# Mutations at the interface of a minibinder with esterase YqiA

The target is the esterase YqiA from Shewanellaceae.

Target sequence: MLLYIHGFNSSPQSDKARVTAEYLRTHYPQLAFFQPQLPSSPIAAIALLEEICVEAIAEGESLAFIGSSLGGYYSSYLAERFGGLAVLVNPAIKPFELFEQFVGPQYNPYTDEHYHLSINDKADIAKYDTKVINHPERFLVLLQTGDEVLDYRQALHKYHHCALYCQPGGDHSFVGYQQHLTKICQFLKLD

Starting minibinder: RDKGKILSVRYFNGGTDAVIDFENLFIIVLKIPEGYTVLDFEYDDPKPEPVNVKTVEEVIKIVQ

A model of the two together, with the target as the first chain:
């Protein structure tokens, strides 16, 4: 089973999520592929992702992950806890430090949801920080140095023992993401 | 500052980029259009100031 995990205030309807789904439908039509819409609450989001992983393991399925931004932060936690291979795309490293800027009213443009991000949500998400990568062989980390939201140096610092692809320039959306889907699927051993 | 001995060199991006582990820190070398970016990481400093150089010889001087 392959799980696509979207970022903050995002959706399975995002460009990266849609091109991933189209590529997998074309090249891996029998692959069990899920891209859930995450609840806006971080504790509810991780609880949903944990339930999906537990159920897949109980059915004897192997796990694989693609995580973008905040979804990359979640993917590291899940892959370390439940096993499986993960590809991280411009992953968040310490999103709880960034959440201080976002406390208060929030809007998800994909779901049209208005919600409130509280200081408790910061504390809740910090509980899932994978401070030490115990299984670096599980991860491929894709970075662009032009990321205007996240500092790529933090990801290099955390994941320096993992497989890396670090492209000069680009942005937080990962310009040209679709061009890497063949290599992503090869790393995840989907063939 | 004493980096210690080189413990390992690992290449990525098809061999143009490297992670160099030392006893006391690690250094990442990124290939860029104008040459190289060198990032000197202490394990507790996640945001080292980049050093941009034009040549492999300049990279080697920083690493040694």
């Amino acid at each position: 089973m392959l799980l696509y995990i979207h970022g903050f205030n995002s959706s399975p309807q995002s460009d990266k999520a849609r091109v991933t789904a189209e590529y997998l439908r074309t090249h891996y039509p029998q692959l069990a592929f899920f891209q859930p819409q995450l609840p806006s609450s971080p504790i509810a989001a991780i609880a949903l992702l944990e339930e999906i992983c537990v159920e897949a393991i109980a059915e004897g399925e192997s796990l694989a992950f693609i995580g973008s931004s905040l979804g990359g932060y979640y993917s590291s936690y899940l892959a370390e806890r439940f096993g499986g291979l993960a590809v991280l795309v411009n992953p968040a490293i310490k999103p709880f430090e960034l959440f201080e800027q976002f406390v208060g009213p929030q809007y998800n443009p994909y779901t049209d949801e208005h919600y409130h991000l509280s200081i408790n949500d910061k504390a809740d998400i910090a509980k899932y920080d994978t401070k030490v990568i115990n299984h670096p062989e599980r991860f491929l980390v894709l970075l662009q140095t032009g990321d205007e939201v996240l500092d790529y140096r933090q990801a290099l610092h955390k994941y320096h023992h993992c497989a890396l692809y670090c492209q000069p320039g680009g942005d937080h959306s990962f310009v040209g993401y679709q061009q890497h889907l063949t290599k992503i699927c090869q790393f995840l051993k989907l063939d | 500052r004493d980096k210690g001995k080189i413990l390992s060199v690992r290449y990525f991006n098809g061999g143009t980029d490297a992670v160099i582990d030392f006893e006391n820190l690690f250094i990442i070398v990124l290939k860029i259009p104008e040459g190289y970016t060198v990032l000197d990481f202490e394990y507790d400093d996640p945001k080292p100031e980049p050093v941009n150089v034009k040549t492999v010889e300049e990279v080697i001087k920083i690493v040694q």

All structures here are computer models, and every effect on binding is predicted from them rather than measured.

## The first strand and the loop facing Arg153

The first variant combines F12L and P48E, and its predicted binding is much weaker than that of the starting design. On the binder's first strand, Leu12 still rests against target Leu164, as the larger Phe12 did. Glu48 keeps the loop's backbone hydrogen bond to target Arg153 but loses the proline's packing against it, and a new salt bridge from binder Glu49 to that arginine evidently does not compensate. The starting design remains the parent, meaning the best design so far, and stays so until a variant improves on it.

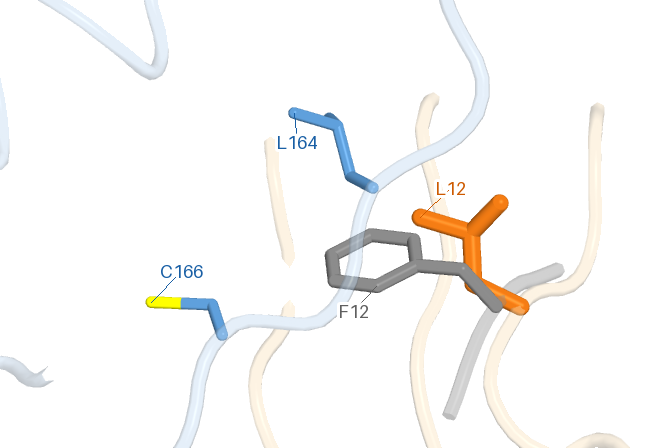
F12L beside target Leu164 and Cys166, with the old side chain in gray, the new one in orange and target residues in blue. Here and below, any dashes link polar atoms that lie close in one sampled model; the text follows the consensus of the predictions, so the two can differ.

For P33H, K47R and E49I together, the predicted effect is strongly negative. Binder Pro33 lay against target Pro168, a nonpolar contact that histidine does not maintain. Lys47 packed against target Asp151 and Gln154 and made a backbone hydrogen bond to Arg153, whereas Arg47 only grazes Arg153. Ile49 has no stable contact. Contact thins in separate places, so no one mutation can be blamed.

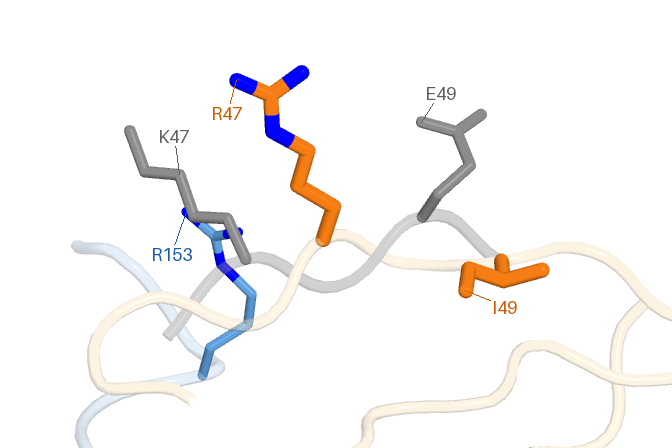
K47R and E49I near target Arg153, with the old binder superposed on the new pose.

The pair I28W and K47D is computed to be highly unfavorable. On the third strand, Trp28 extends the isoleucine's contact with target Leu156 to His160 and Leu164, but binder Val19 loses its hold on His160. Asp47 places a negative charge close to target Asp151. Repulsion there and crowding by the indole are both plausible costs.

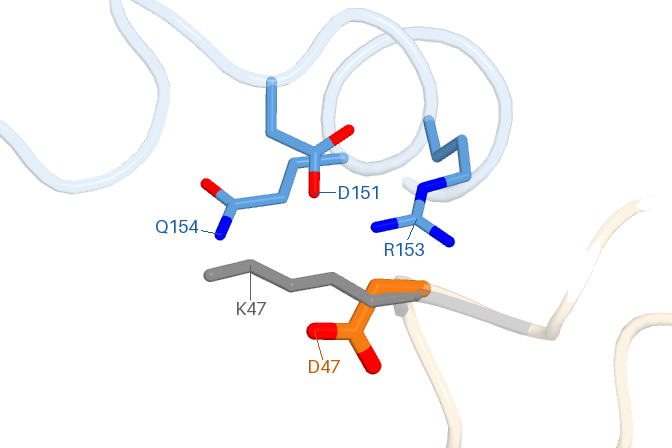
K47D with target Asp151, Arg153 and Gln154.

## The sheet face over Arg153 to His160

Predicted binding falls steeply with I28F, F41N and D45K. Like tryptophan, Phe28 reaches target Leu156, His160 and Leu164, and again binder Val19 leaves His160; Leu30 also parts from target Cys166. An aromatic ring at 28 may therefore gain contacts at its neighbors' expense. On the fourth strand, Phe41 spanned target Arg153 and His157, but the small, polar Asn41 reaches only His157. Position 45 stays peripheral.

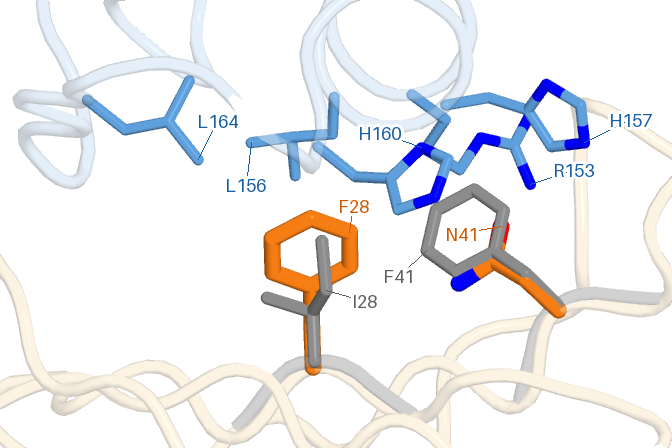
I28F and F41N against target Arg153, Leu156, His157, His160 and Leu164.

Combining F12L with F26D has a large negative predicted effect. The complex can no longer be modelled reliably, so only the parent's contacts offer guidance. There, binder Phe12 covers target Leu164, and Phe26 lies against His157 and His160. Exchanging the latter ring for a short carboxylate probably removes packing and puts a charge where it is poorly solvated.

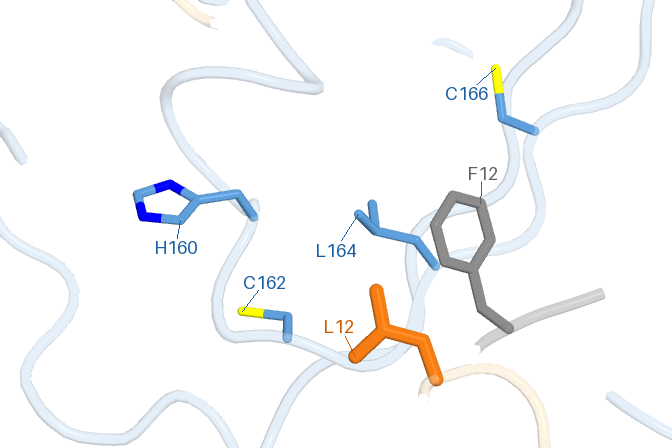
F12L near target His160, Cys162, Leu164 and Cys166.

A variant carrying L39V and F41V is also computed to be very unfavorable, and its position on the target is uncertain. In the parent, both fourth-strand residues pack against target Arg153, and Phe41 also meets His157. Valine suits a strand, but may be too short to reach this helix.

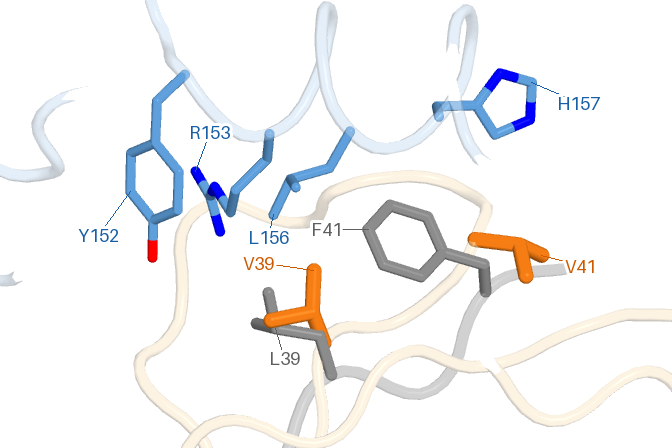
L39V and F41V opposite target Tyr152, Arg153, Leu156 and His157.

With R10L, F41Y and K47R, predicted binding is far weaker, and no dependable pose emerges. The parent's Arg10, on the first strand, hydrogen-bonds to the backbone of target His160 and to His161. A leucine side chain can donate no such bonds, which offers one explanation, although the changes at 41 and 47 cannot be assessed separately.

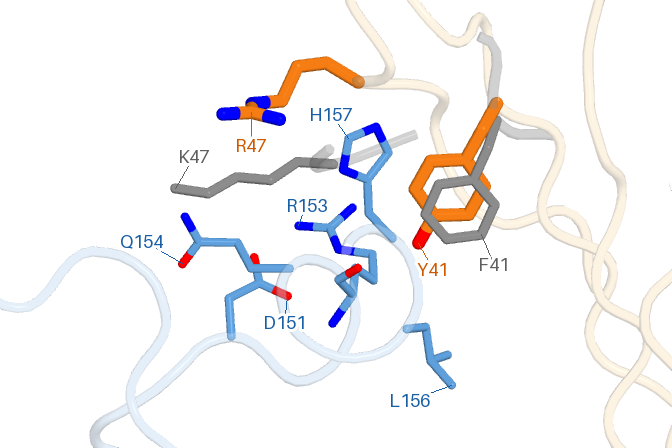
K47R and F41Y near target Asp151, Arg153, Gln154 and His157, with the variant superposed on the parent's pose.

The predicted effect of L30S, F41Y and K47D is negative. Tyr41 retains the ring's packing on target Arg153 and His157 and adds a hydrogen bond to the Arg153 backbone. Ser30, however, abandons the contact that leucine made with target Cys166. Asp47 hydrogen-bonds to target Gln154 but again sits near the like-charged Asp151. These liabilities may mask a useful tyrosine.

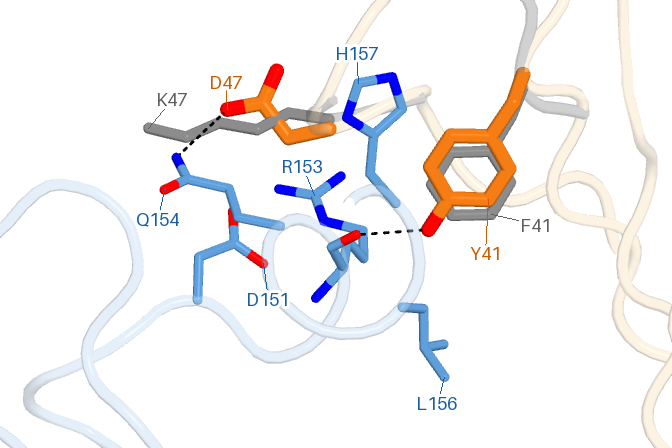
K47D and F41Y with target Asp151, Arg153, Gln154, Leu156 and His157.

F41M with D44R gives much weaker predicted binding. Met41 preserves packing on target Arg153 and His157 and adds Leu156, while Arg44 only brushes Lys94 and His157. Elsewhere, binder Pro46 loses target His157, Lys47 loses Asp151, and Arg10 loses its hydrogen bond to His161. A flexible methionine may brace the loop less well than a ring, but the contacts do not clearly explain so large a drop.

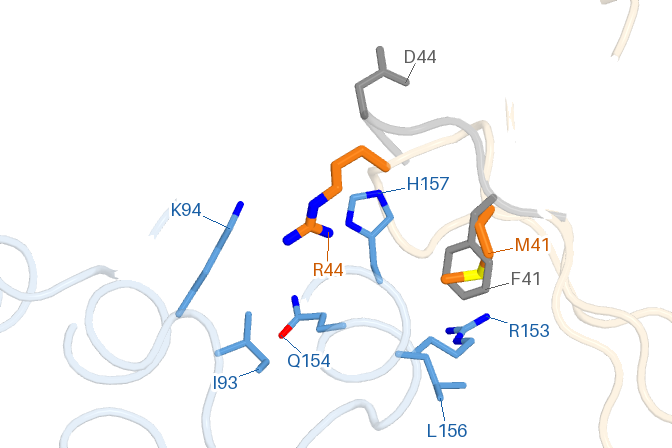
F41M and D44R near target Lys94, Arg153, Leu156 and His157.

## The loop beside Asp151 and Gln154

The set V9I, E42P and K47N is computed to be unfavorable. Binder position 9 has no lasting contact before or after, and position 42 stays at the fringe of target His157. The clearest local change is at Asn47, which hydrogen-bonds to target Asp151 but gives up the lysine's packing and the backbone bond to Arg153. That exchange may be a poor one, though proline could also strain the loop.

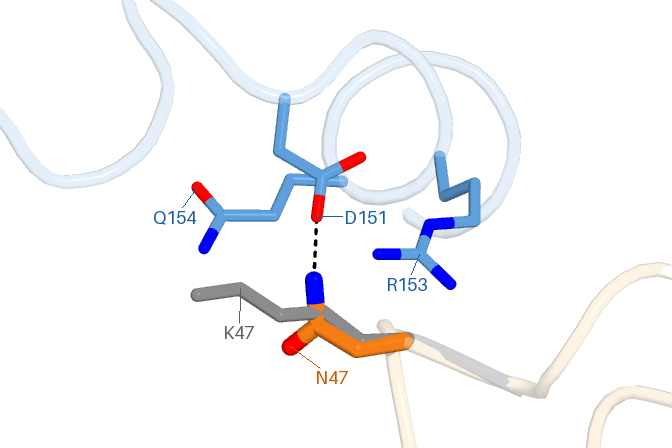
K47N beside target Asp151, Arg153 and Gln154.

Introducing K31I and P46Y has a strongly negative predicted effect. Binder residue 31 scarcely meets target Pro168 in either form. Pro46 packed against target Gln154 and His157, whereas Tyr46 lies against Arg153 and Gln154, and binder Pro48 loses its backbone bond to Arg153. The bulky ring seems to reseat the loop.

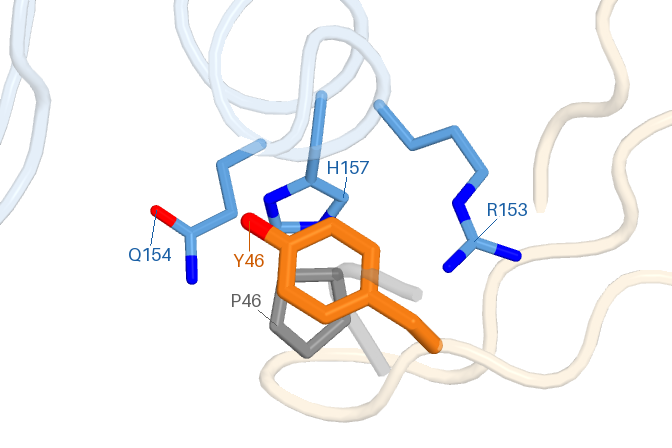
P46Y with target Arg153, Gln154 and His157.

Predicted binding is again far weaker for K47Y with P48E. Tyr47 hydrogen-bonds to target Asp151 and packs against Arg153 and Gln154, but the backbone bonds from both mutated positions to Arg153 disappear. Glu48 hardly reaches that arginine despite its complementary charge. Neither variant containing P48E keeps the proline's packing, which suggests that the ring is useful here.

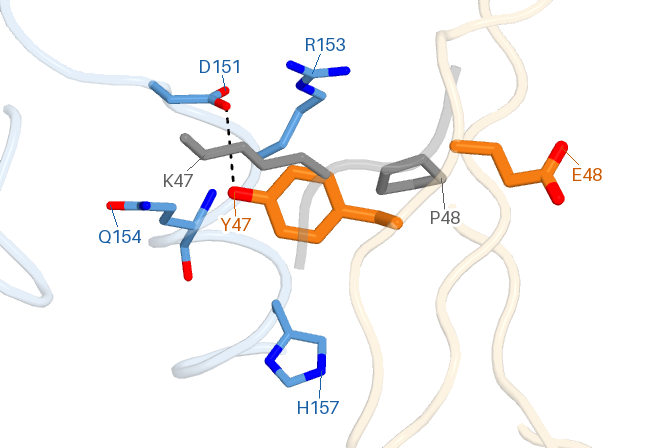
K47Y and P48E near target Asp151, Arg153, Gln154 and His157.

## The strands facing His160

R10E, L30A and P48L together are computed to be highly unfavorable. No trustworthy pose is obtained, so any explanation rests on the parent. Glutamate cannot replace binder Arg10 as a donor to the backbone of target His160, alanine probably falls short of Cys166, and leucine removes the proline that lay against Arg153.

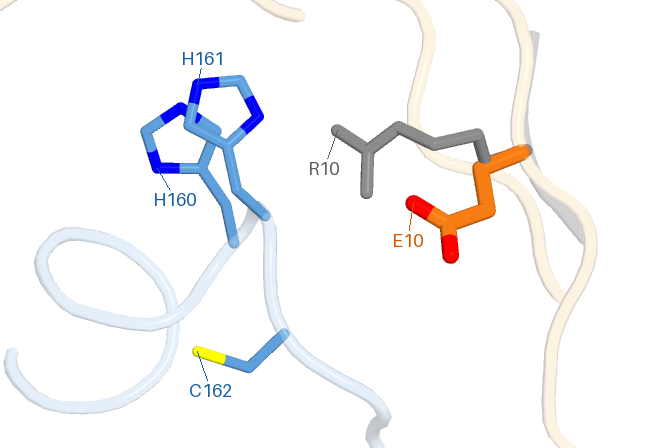
R10E near target His160, His161 and Cys162, with the variant superposed on the parent's pose.

The predicted effect of V19F, L39F and D45L is large and negative, and the binder's placement is unresolved. In the parent, Val19 on the second strand touches target His160, Leu39 touches Arg153, and Asp45 is marginal. The phenylalanines may be too large for spaces that the aliphatic residues already fill.

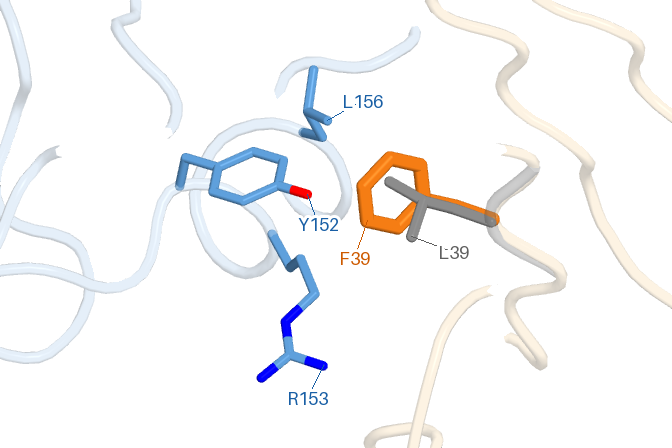
L39F near target Tyr152, Arg153 and Leu156, with the variant superposed on the parent's pose.

V19L with I28M likewise makes predicted binding much weaker and leaves the pose in doubt. Both mutations preserve hydrophobicity, but they replace the β-branched residues that meet target His160 and Leu156 with longer, more flexible ones. Shape thus appears to matter in this patch.

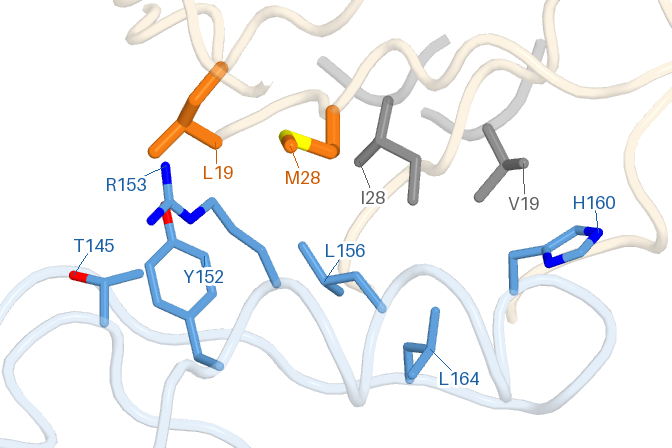
I28M and V19L near target Tyr152, Leu156, His160 and Leu164.

For R10K with F41Y, the predicted effect is positive. Lys10 gives up the arginine's contacts with target His161, but keeps the hydrogen bond to the His160 backbone and adds one to the Cys162 backbone, as suits an ammonium group among carbonyl oxygens. Tyr41 again supplements its packing on target Arg153 and His157 with a bond to the Arg153 backbone. Either mutation or both may be responsible, and the earlier losses with F41Y may reflect its companions. This variant becomes the parent.

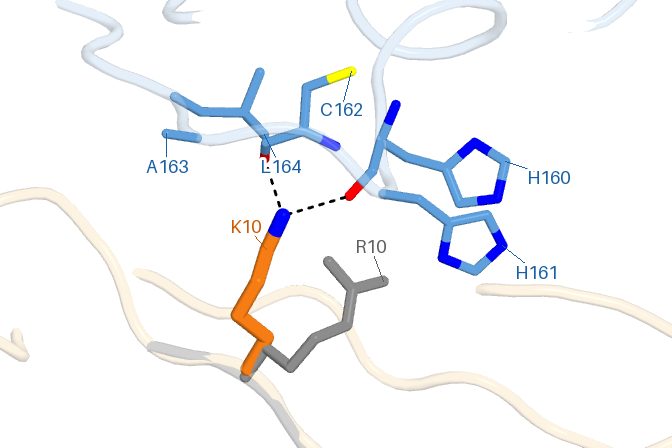
R10K beside the target segment from His160 to Leu164.

## The rim near Lys94 and Tyr165

Adding F22Y, P46D and P50E to the new parent is computed to be favorable. Binder residue 22 remains out of steady contact. Pro46 packed only on target His157 in this parent; Asp46 keeps that contact, packs against and hydrogen-bonds to Gln154, and forms a salt bridge with Lys94. Glu50 forms a salt bridge with target Arg153, which Pro50 merely skirted. Binder Leu30 also gains target Tyr152 and Leu156, while Lys47 releases its contacts. Charge complementarity is a likely source of the gain, and all three mutations pass into the parent.

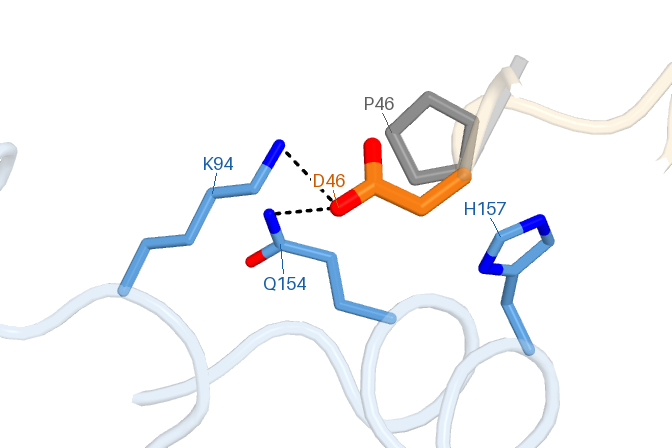
P46D with target Lys94, Gln154 and His157.

With F12H, N13L and Y43Q, predicted binding is far weaker than that parent's. His12 no longer covers target Leu164. Leu13 still packs on target Tyr165 and reaches Leu140 and Lys183, but lacks the asparagine's hydrogen bond to the Cys166 backbone. Residue 43 loses its backbone bond to target His157. The binder shifts, breaking the Lys10 hydrogen bonds and bringing Asp46 near the like-charged target Glu97. The lost contacts probably helped fix its orientation, and these mutations are not kept.

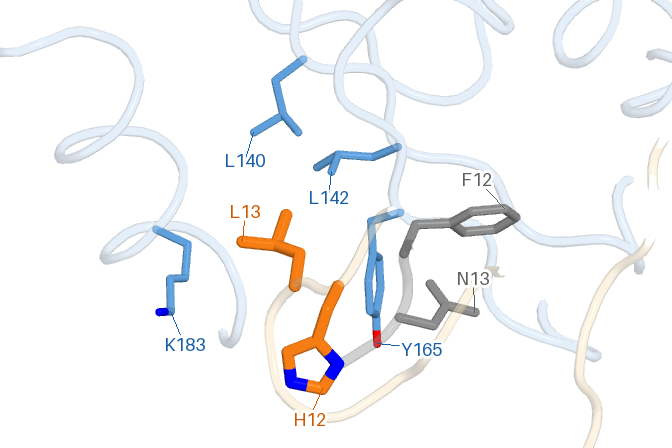
N13L and F12H near target Leu140, Leu142, Tyr165 and Lys183, with the old binder superposed on the new pose.

## Requirements of the site

The best design carries R10K, F22Y, F41Y, P46D and P50E. Its predicted binding is much stronger than that of the starting design, and its interface is modelled with confidence.

Final minibinder: RDKGKILSVKYFNGGTDAVIDYENLFIIVLKIPEGYTVLDYEYDDDKPEEVNVKTVEEVIKIVQ

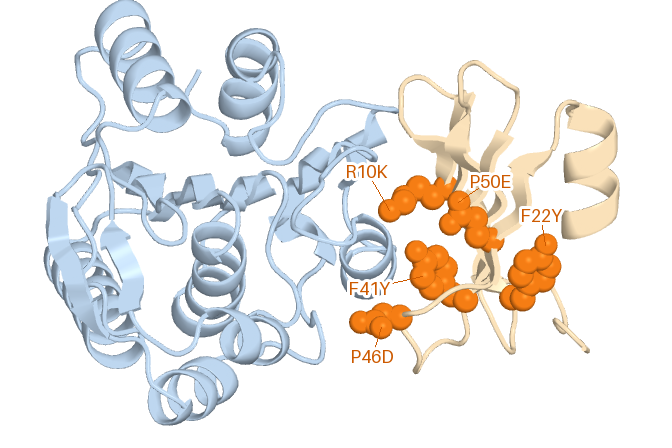
The final complex, with the target in pale blue, the binder in pale orange and the side chains that differ from the start as orange spheres.

Because mutations always came in groups, preferences at single positions remain inferences. The predictions favor a closely fitted nonpolar sheet face: binder Phe12 on target Leu164, Val19 on His160, Phe26 on His157 and His160, Ile28 on Leu156, and Leu30 on Tyr152, Leu156 and Cys166. Binder Leu39 and Pro48 cover target Arg153, and Pro33 meets Pro168. Position 41 appears to need an aromatic ring across Arg153 and His157, with tyrosine adding a hydrogen bond.

Around this face, the predictions favor hydrogen bonds to the target's backbone, from Lys10 to His160 and Cys162 and from Asn13 to Cys166. They also favor a loop whose backbone at 42, 43 and 45 bonds to target His157, and acidic residues at 46 and 50 paired with target Lys94 and Arg153.

The models argue against longer or bulkier residues at 19 and 28, smaller or charged replacements in the nonpolar face, a side chain at 10 that cannot donate hydrogen bonds, and a negative charge at 47 beside target Asp151. Extra contacts from a large side chain did not in themselves strengthen predicted binding; the favored variants add polar partners while leaving the sheet's packing intact.